# Reading a Nanobody Interface on a TerD Family Protein

The surface to cover is a mixed patch: greasy strand residues, the end of a helix, and loops carrying polar and charged groups. It belongs to a TerD family protein from Nocardia, and the binder is a nanobody. Both the complexes and their rankings here come from computation, not from the bench.

Target sequence: MSVPLLDGDGAPLDCVEWALGWDSLESALGVEVDPGVAVANRFDVNLAALMFSGEQLVDVVFHEHLMSADGAVRHTGDNLTGEGVGANEHILVDLSRISDAVTSIFFTATSYTAMPFTEIPNSYCRVTDPTTLLDIARYTLTGSSDTAFVVGKLTRTPVEWVFAGIGVGAPATHVAEMVPYLAPYLP

Starting nanobody: DVQLVESGGGLVQPGGSLRLSCAASGDVFSIIREGWYRQAPGKQRELVATIKFYGLPDYADSVKGRFTISRDNAKNTVYLQMNSLRPEDTAVYYCNALRPIGGPIRRDYWGQGTLVTVSS

Backbone model:
């Protein structure tokens, strides 16, 4: 189900933000743990954006490549020292700057340490209007035995960008491994 | 596992051109980076060029502007187009692929090498 990305006045949004959050080990256990144990057992979930021109992958934004070539998609890398409250990883999309060649952008979540989402408490992805701070959509990732998800996509239409949730799991631990799982959702 | 087979090496005069090919087979769907390295006699192996799975190339300073790396995804083949060749480009050229094998762990795979000789 695709929906247009509009502000409160019905005009097309200029920007949208994807955020990925989960509970720290300390929050999940309800206790404070030693810093060394916390580091060794951290949940390392990565949010990525994969940019397509038709069926051709043309760019990827993730923790190893923080900004798309056109400058429109940025992995802001939240302040990971601010554990507990709020999302852990963010991708900001400037819809007005996306190269004309790009027809769709997929968002994925992967458990980088191969821990399945059943072991990552309260994991979610949010799609927000950054000007109002309100959710456009929210997806729960917890409860899946998979290590990755195809969360959703943005698609260019002749008049606007539209959003669609997907919510399909995959056994990947790196964004590159997600590419075959996107094929059914390409135009 | 990934198997890599290079081809296209040979003897060429200075200023000439040569195109190397690297065909990949096996677990090719998860390769995150491919590249070319070279090793001249008596020297250490050095990076020449890489290409990310999303198409972004990178080059050593010594070859920038002269060499071009590219990929044909349908054939699982990476190419190195080498132009304006110089005698100092003489080396055995090795294809390399990097693949994740579990979480953050990566494994390099190497071809057997193909000799490029640039001389009069």
């Amino acid at each position: 189900m695709s929906v247009p990305l509009l502000d409160g006045d019905g005009a097309p949004l200029d920007c949208v933000e994807w955020a990925l959050g989960w509970d720290s080990l300390e929050s999940a256990l309800g206790v404070e743990v030693d810093p060394g144990v916390a580091v060794a057992n951290r949940f390392d979930v990565n949010l990525a954006a994969l940019m397509f021109s038709g069926e051709q992958l043309v760019d990827v934004v993730f923790h190893e490549h923080l900004m798309s070539a056109d400058g429109a998609v940025r992995h802001t890398g939240d302040n990971l020292t601010g554990e507990g409250v709020g999302a852990n990883e963010h991708i900001l999309v400037d819809l007005s700057r996306i190269s004309d060649a790009v027809t769709s952008i997929f968002f994925t979540a992967t458990s980088y340490t191969a821990m399945p989402f059943t072991e990552i408490p309260n994991s979610y992805c949010r799609v927000t209007d950054p000007t109002t701070l309100l959710d456009i959509a929210r997806y729960t990732l917890t409860g899946s035995s998979d290590t990755a998800f195809v969360v959703g996509k943005l698609t260019r239409t002749p008049v606007e960008w539209v959003f669609a949730g997907i919510g399909v799991g995959a056994p990947a631990t790196h964004v590159a491994e997600m590419v075959p799982y996107l094929a059914p959702y390409l135009p | 596992d990934v198997q890599l087979v290079e081809s296209g090496g040979g003897l060429v005069q200075p200023g000439g051109s040569l195109r190397l090919s690297c065909a990949a087979s096996g677990d090719v769907f998860s390769i995150i980076r491919e590249g070319w390295y070279r090793q001249a006699p008596g020297k250490q192996r050095e990076l020449v060029a890489t290409i990310k799975f999303y198409g972004l190339p990178d080059y050593a300073d010594s070859v920038k502007g002269r060499f071009t790396i590219s990929r044909d995804n349908a054939k699982n083949t990476v190419y190195l187009q080498m132009n304006s060749l110089r005698p100092e480009d003489t080396a055995v050229y090795y294809c390399n692929a990097l693949r994740p094998i579990g979480g953050p762990i990566r494994r390099d795979y190497w071809g057997q090498g193909t000799l490029v000789t640039v001389s009069s």

Residues are numbered sequentially along each chain as shown, not by an antibody scheme.

In the starting model, the binder's CDR2 does much of the work. F53 sits against target residues L57, V60 and A176, while Y54 covers L57, D59, V60 and H65. From CDR1, I32 rests on H174. From CDR3, P100 meets H174 and E177, P104 meets Y112, and R106 hydrogen-bonds to Y112. Each trial below changes the running best.

## Trial 1: F29N and S30G

This pair of CDR1 mutations is computed to be favorable, and it becomes the running best. F29 only grazes the target's A176; N29 settles against P180. Position 30 stays at the edge of contact, near A176 and E177. Elsewhere, the binder's R99 gains a salt bridge with E177, an attraction of opposite charges that may contribute. The two mutations arrive together, so neither earns the credit alone.

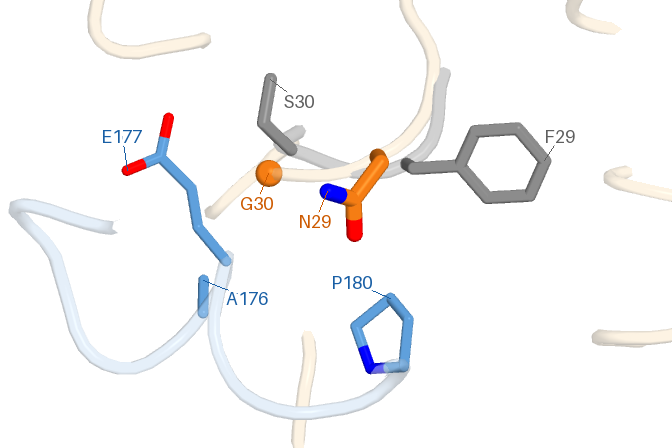
Close-up of F29N and S30G near target residues A176, E177 and P180, with the old side chains gray, the new ones orange and the target blue. Each close-up shows one of several predicted models, with close polar atoms joined by dashes; the text follows the consensus of the predictions, so the two can differ.

## Trial 2: F53M

Replacing this CDR2 phenylalanine is computed to be strongly unfavorable, and the running best stays as it is. F53 lies against L57, V60 and A176 of the target. With M53, the model no longer places the binder with confidence. Methionine is also nonpolar, so the likely loss is the flat aromatic ring.

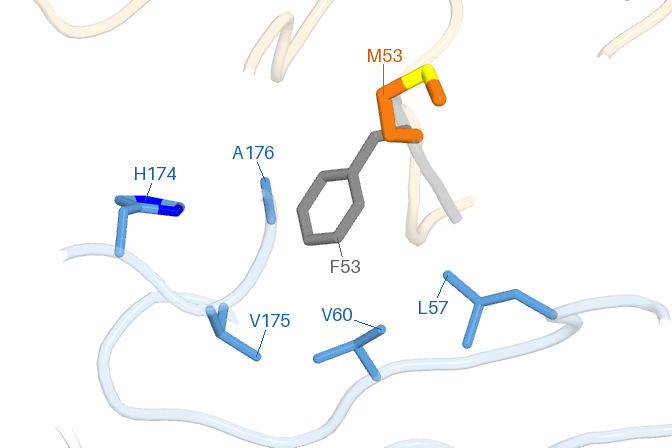
Close-up of F53M, laid onto the earlier design's pose, with target residues L57, V60, H174, V175 and A176.

## Trial 3: G30E and R99I

Together, these mutations in CDR1 and CDR3 are computed to be unfavorable, so they are set aside. E30 brings a negative charge close to the target's E177, which is also negative, and I99 gives up the salt bridge that R99 makes with that same residue. F53 picks up contact with V179, but the ranking still falls. Both changes plausibly make the charge balance around E177 worse; their shares cannot be separated here.

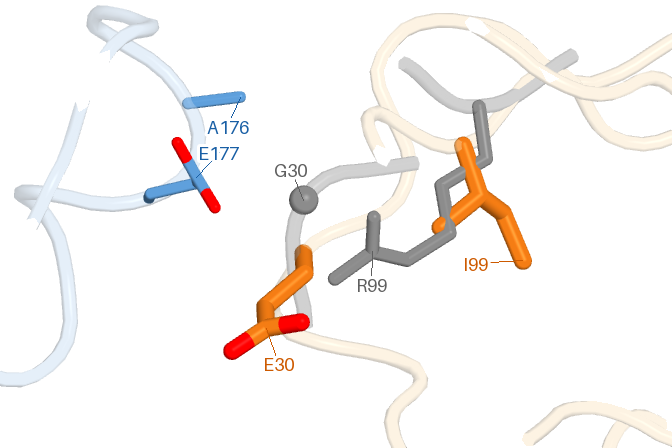
Close-up of G30E and R99I near target residues A176 and E177.

## Trial 4: Y54I and P100Y

The outcome for this pair is computed to be strongly unfavorable, and the running best is unchanged. Y54 in CDR2 covers L57, D59, V60 and H65, and P100 in CDR3 rests on H174. With both replaced, neither new side chain has a dependable position. Isoleucine lacks tyrosine's ring and hydroxyl, which may matter on a surface this mixed, but P100Y could be equally to blame.

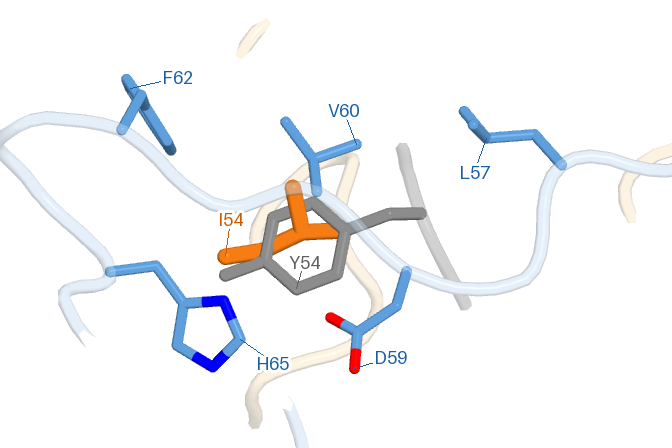
Close-up of Y54I near target residues L57, D59, V60, F62 and H65.

## Trial 5: G30D and Y54V

Again the pair is computed to be strongly unfavorable, and it is not carried forward. G30 skims A176 and E177, while Y54 keeps its broad contact with L57, D59, V60 and H65. The modeled complex becomes unreliable once both change. Valine is much smaller than tyrosine and has no polar group, so it probably covers this patch poorly; D30 may add a cost of its own.

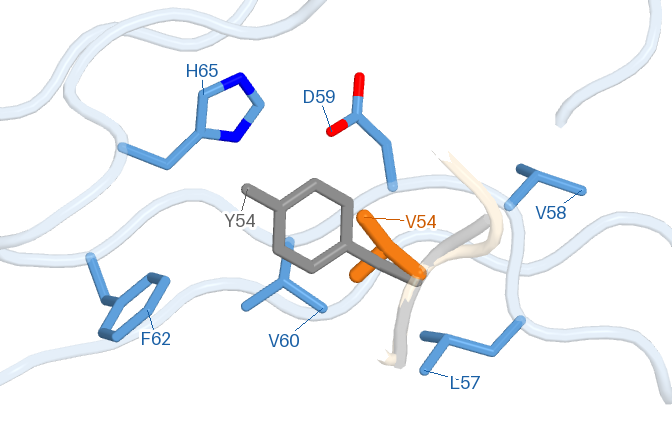
Close-up of Y54V, laid onto the earlier design's pose, with target residues L57, V58, D59, V60, F62 and H65.

## Trial 6: G30D

On its own, this CDR1 mutation is computed to be unfavorable, and the running best holds. D30 now touches E177, but with a matching negative charge, and the salt bridge from R99 to E177 disappears. New contacts from F53 to V179 and from Y54 to F62 do not rescue the ranking. Repulsion between like charges is the likely reason. The loss is smaller than in trial 5, which suggests that Y54V adds harm there.

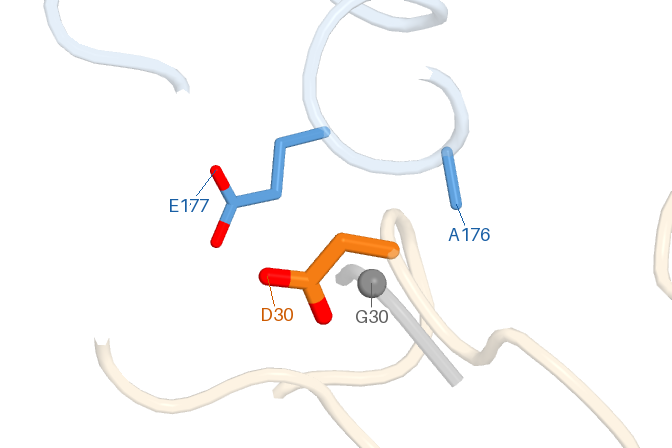
Close-up of G30D near target residues A176 and E177.

## Trial 7: I32N

Swapping this CDR1 isoleucine for asparagine is computed to be unfavorable, so I32 remains. The new side chain still rests on the target's H174, yet the R99 salt bridge with E177 is lost. Asparagine is more polar than isoleucine, and may gain less from burial at this spot.

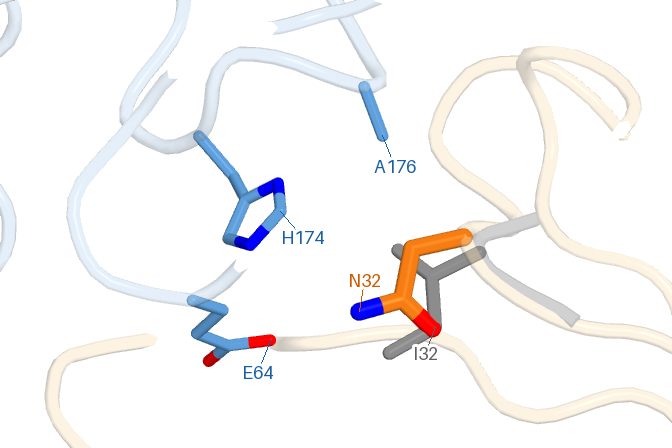
Close-up of I32N near target residues E64, H174 and A176.

## Trial 8: R33T

This CDR1 mutation is computed to be favorable, and T33 joins the running best. Neither R33 nor T33 holds a steady contact with the target. The one listed gain is elsewhere, where F53 reaches V179. The contacts do not really explain the improvement; an indirect effect within the binder is possible, but unproven.

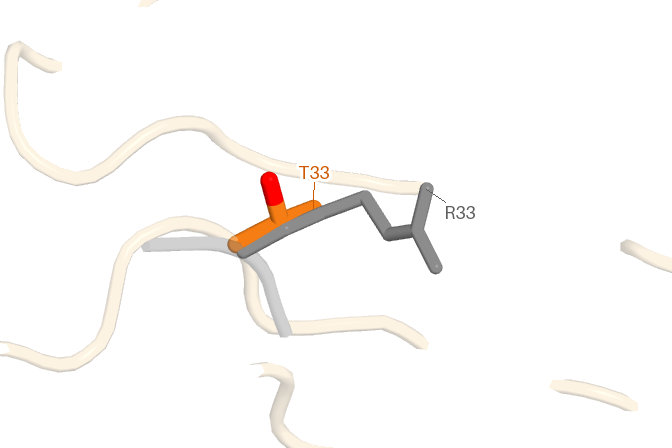
Close-up of R33T, where no target residue is close enough to be drawn.

## Trial 9: F53Y and R106K

Changing CDR2 and CDR3 together is computed to be strongly unfavorable, and the running best survives intact. F53 now spans L57, V60, V175, A176 and V179; Y53 loses the two valines at 175 and 179. K106 keeps the salt bridge that R106 makes with E64. I32 also loses H174 and P100 loses E177, while G103 gains a backbone hydrogen bond to T173. Tyrosine's added hydroxyl may suit this greasy pocket poorly, though R106K is not cleared.

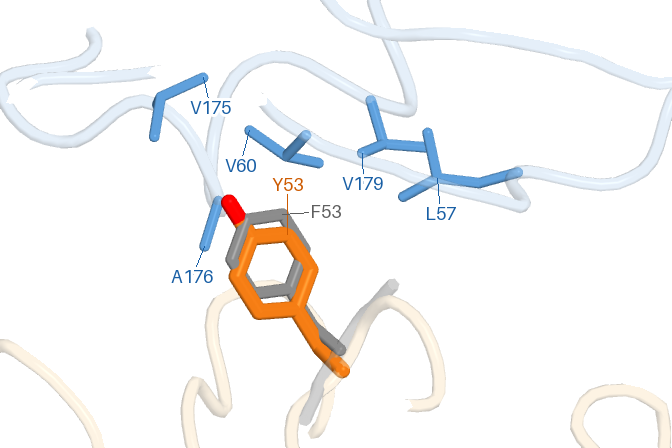
Close-up of F53Y near target residues L57, V60, V175, A176 and V179.

## Trial 10: P100V and G102R

These two CDR3 mutations are computed to be favorable, and both enter the running best. V100 keeps H174 but leaves E177, while R102 reaches A114, where G102 had no steady contact. N29 gains a hydrogen bond to the backbone of E177, and the backbone of G103 bonds to T173. Meanwhile F53 loses V179 and R99 loses its salt bridge. The longer arginine side chain plausibly adds useful coverage, but the pair must share the credit.

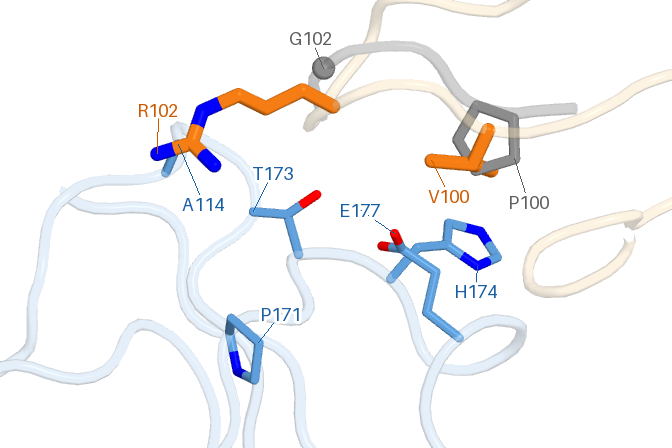
Close-up of P100V and G102R near target residues A114, P171, T173, H174 and E177.

## Trial 11: G30T and G103S

In combination, these are computed to be strongly unfavorable, and neither is kept. G30 sits lightly by A176 and E177, and G103 offers its backbone to T173. After the change, the model has no trustworthy placement for either residue. Serine still has a backbone, so added bulk at one or both glycines is a more likely problem than a missing bonding group.

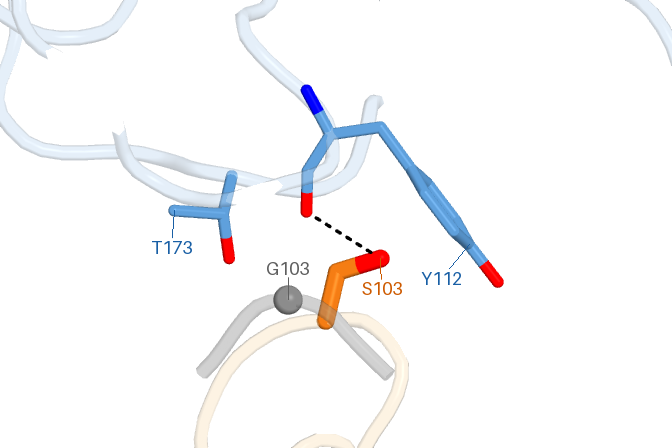
Close-up of G103S near target residues Y112 and T173.

## Trial 12: G30V and G103L

The same two glycines, now given nonpolar side chains, are computed to be strongly unfavorable as a pair; the running best remains. Once more, confidence in the bound arrangement is lost, along with any dependable view of the G103 bond to T173. Bulk again fits as an explanation, without showing which position matters more.

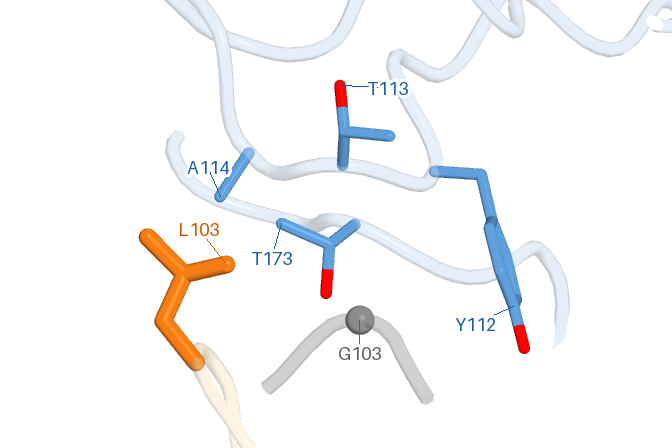
Close-up of G103L, laid onto the earlier design's pose, with target residues Y112, T113, A114 and T173.

## Trial 13: F53Q and V100I

This CDR2 and CDR3 pair is computed to be strongly unfavorable, so F53 and V100 stay. F53 lies on L57, V60, V175 and A176; V100 touches H174. No reliable pose emerges for the double mutant. Glutamine is polar and has no ring, a doubtful match for a nonpolar pocket, while the part played by V100I is unclear.

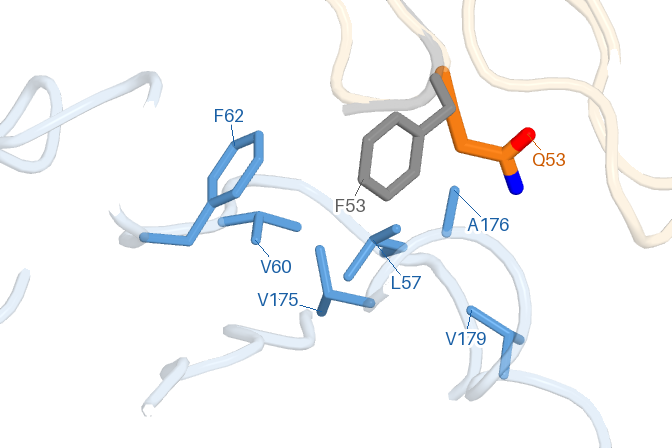
Close-up of F53Q, laid onto the earlier design's pose, with target residues L57, V60, F62, V175, A176 and V179.

## Trial 14: N29H and Y54F

Paired, these mutations are computed to be unfavorable, and they are dropped. H29 still meets P180, but loses both the packing against E177 and the hydrogen bond to its backbone. F54 retains D59, V60, F62 and H65 and even adds L57. The lost hydrogen bond is a plausible cost, as is the loss of tyrosine's hydroxyl, and the pair does not separate them.

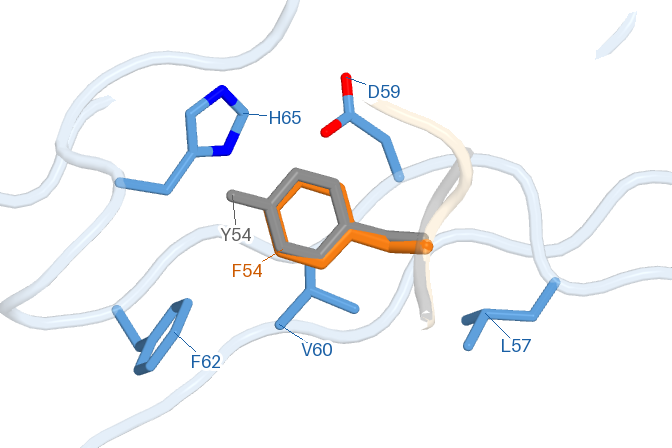
Close-up of Y54F near target residues L57, D59, V60, F62 and H65.

## Trial 15: N29L and G30S

Altering these CDR1 neighbors is computed to be strongly unfavorable, leaving the running best in place. L29 keeps P180 but loses its contact and hydrogen bond with E177. S30 grazes E177 and no longer A176. Leucine cannot make a side-chain hydrogen bond, which may explain part of the drop; S30 could supply the rest.

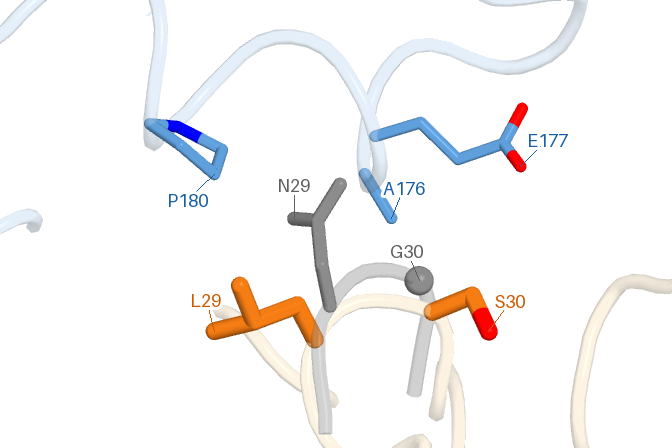
Close-up of N29L and G30S near target residues A176, E177 and P180.

## Trial 16: Y54S

Serine at this CDR2 position is computed to be unfavorable, and Y54 is retained. The binder shifts to a different pose, in which S54 contacts and hydrogen-bonds to the target's D14 instead of covering D59, V60, F62 and H65. Serine is probably too small to hold the original patch.

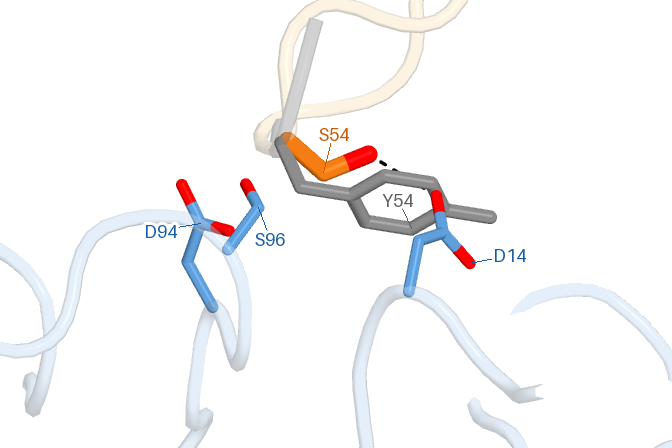
Close-up of Y54S, with the old binder laid onto the new pose and target residues D14, D94 and S96.

## The final design

The overall best is the design from trial 10, carrying F29N, S30G, R33T, P100V and G102R. Against the start, it is computed to be strongly favorable, with a confidently modeled interface.

Final nanobody: DVQLVESGGGLVQPGGSLRLSCAASGDVNGIITEGWYRQAPGKQRELVATIKFYGLPDYADSVKGRFTISRDNAKNTVYLQMNSLRPEDTAVYYCNALRVIRGPIRRDYWGQGTLVTVSS

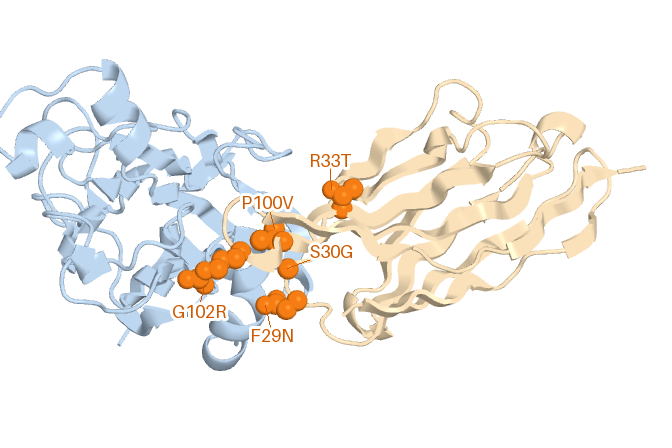
The whole final complex, target pale blue and binder pale orange, with the side chains that differ from the start shown as orange spheres.

## What this target wants from a binder

The predictions favor a phenylalanine at position 53, set among L57, V60, V175 and A176. Methionine alone fares badly, and the tyrosine and glutamine pairs do too, so a nonpolar aromatic ring looks best. At 54, they favor tyrosine, large and partly polar, over D59, V60, F62 and H65. Serine alone falls short; isoleucine, valine and phenylalanine were tried only in company.

In CDR1, the predictions favor asparagine at 29, where it can bond to the backbone of E177, and isoleucine over asparagine at 32. Glycine suits 30: acids there sit badly beside E177, while larger neutral residues were tested only alongside other changes. T33 helps for reasons the contacts leave open.

In CDR3, V100 and R102 are favored as a pair, and glycine at 103 looks prudent beside T173. The R99 salt bridge seems dispensable, since the final design ranks best without it. Above all, avoid shrinking the CDR2 aromatics, adding negative charge near E177, or assuming that a retained contact means a retained ranking.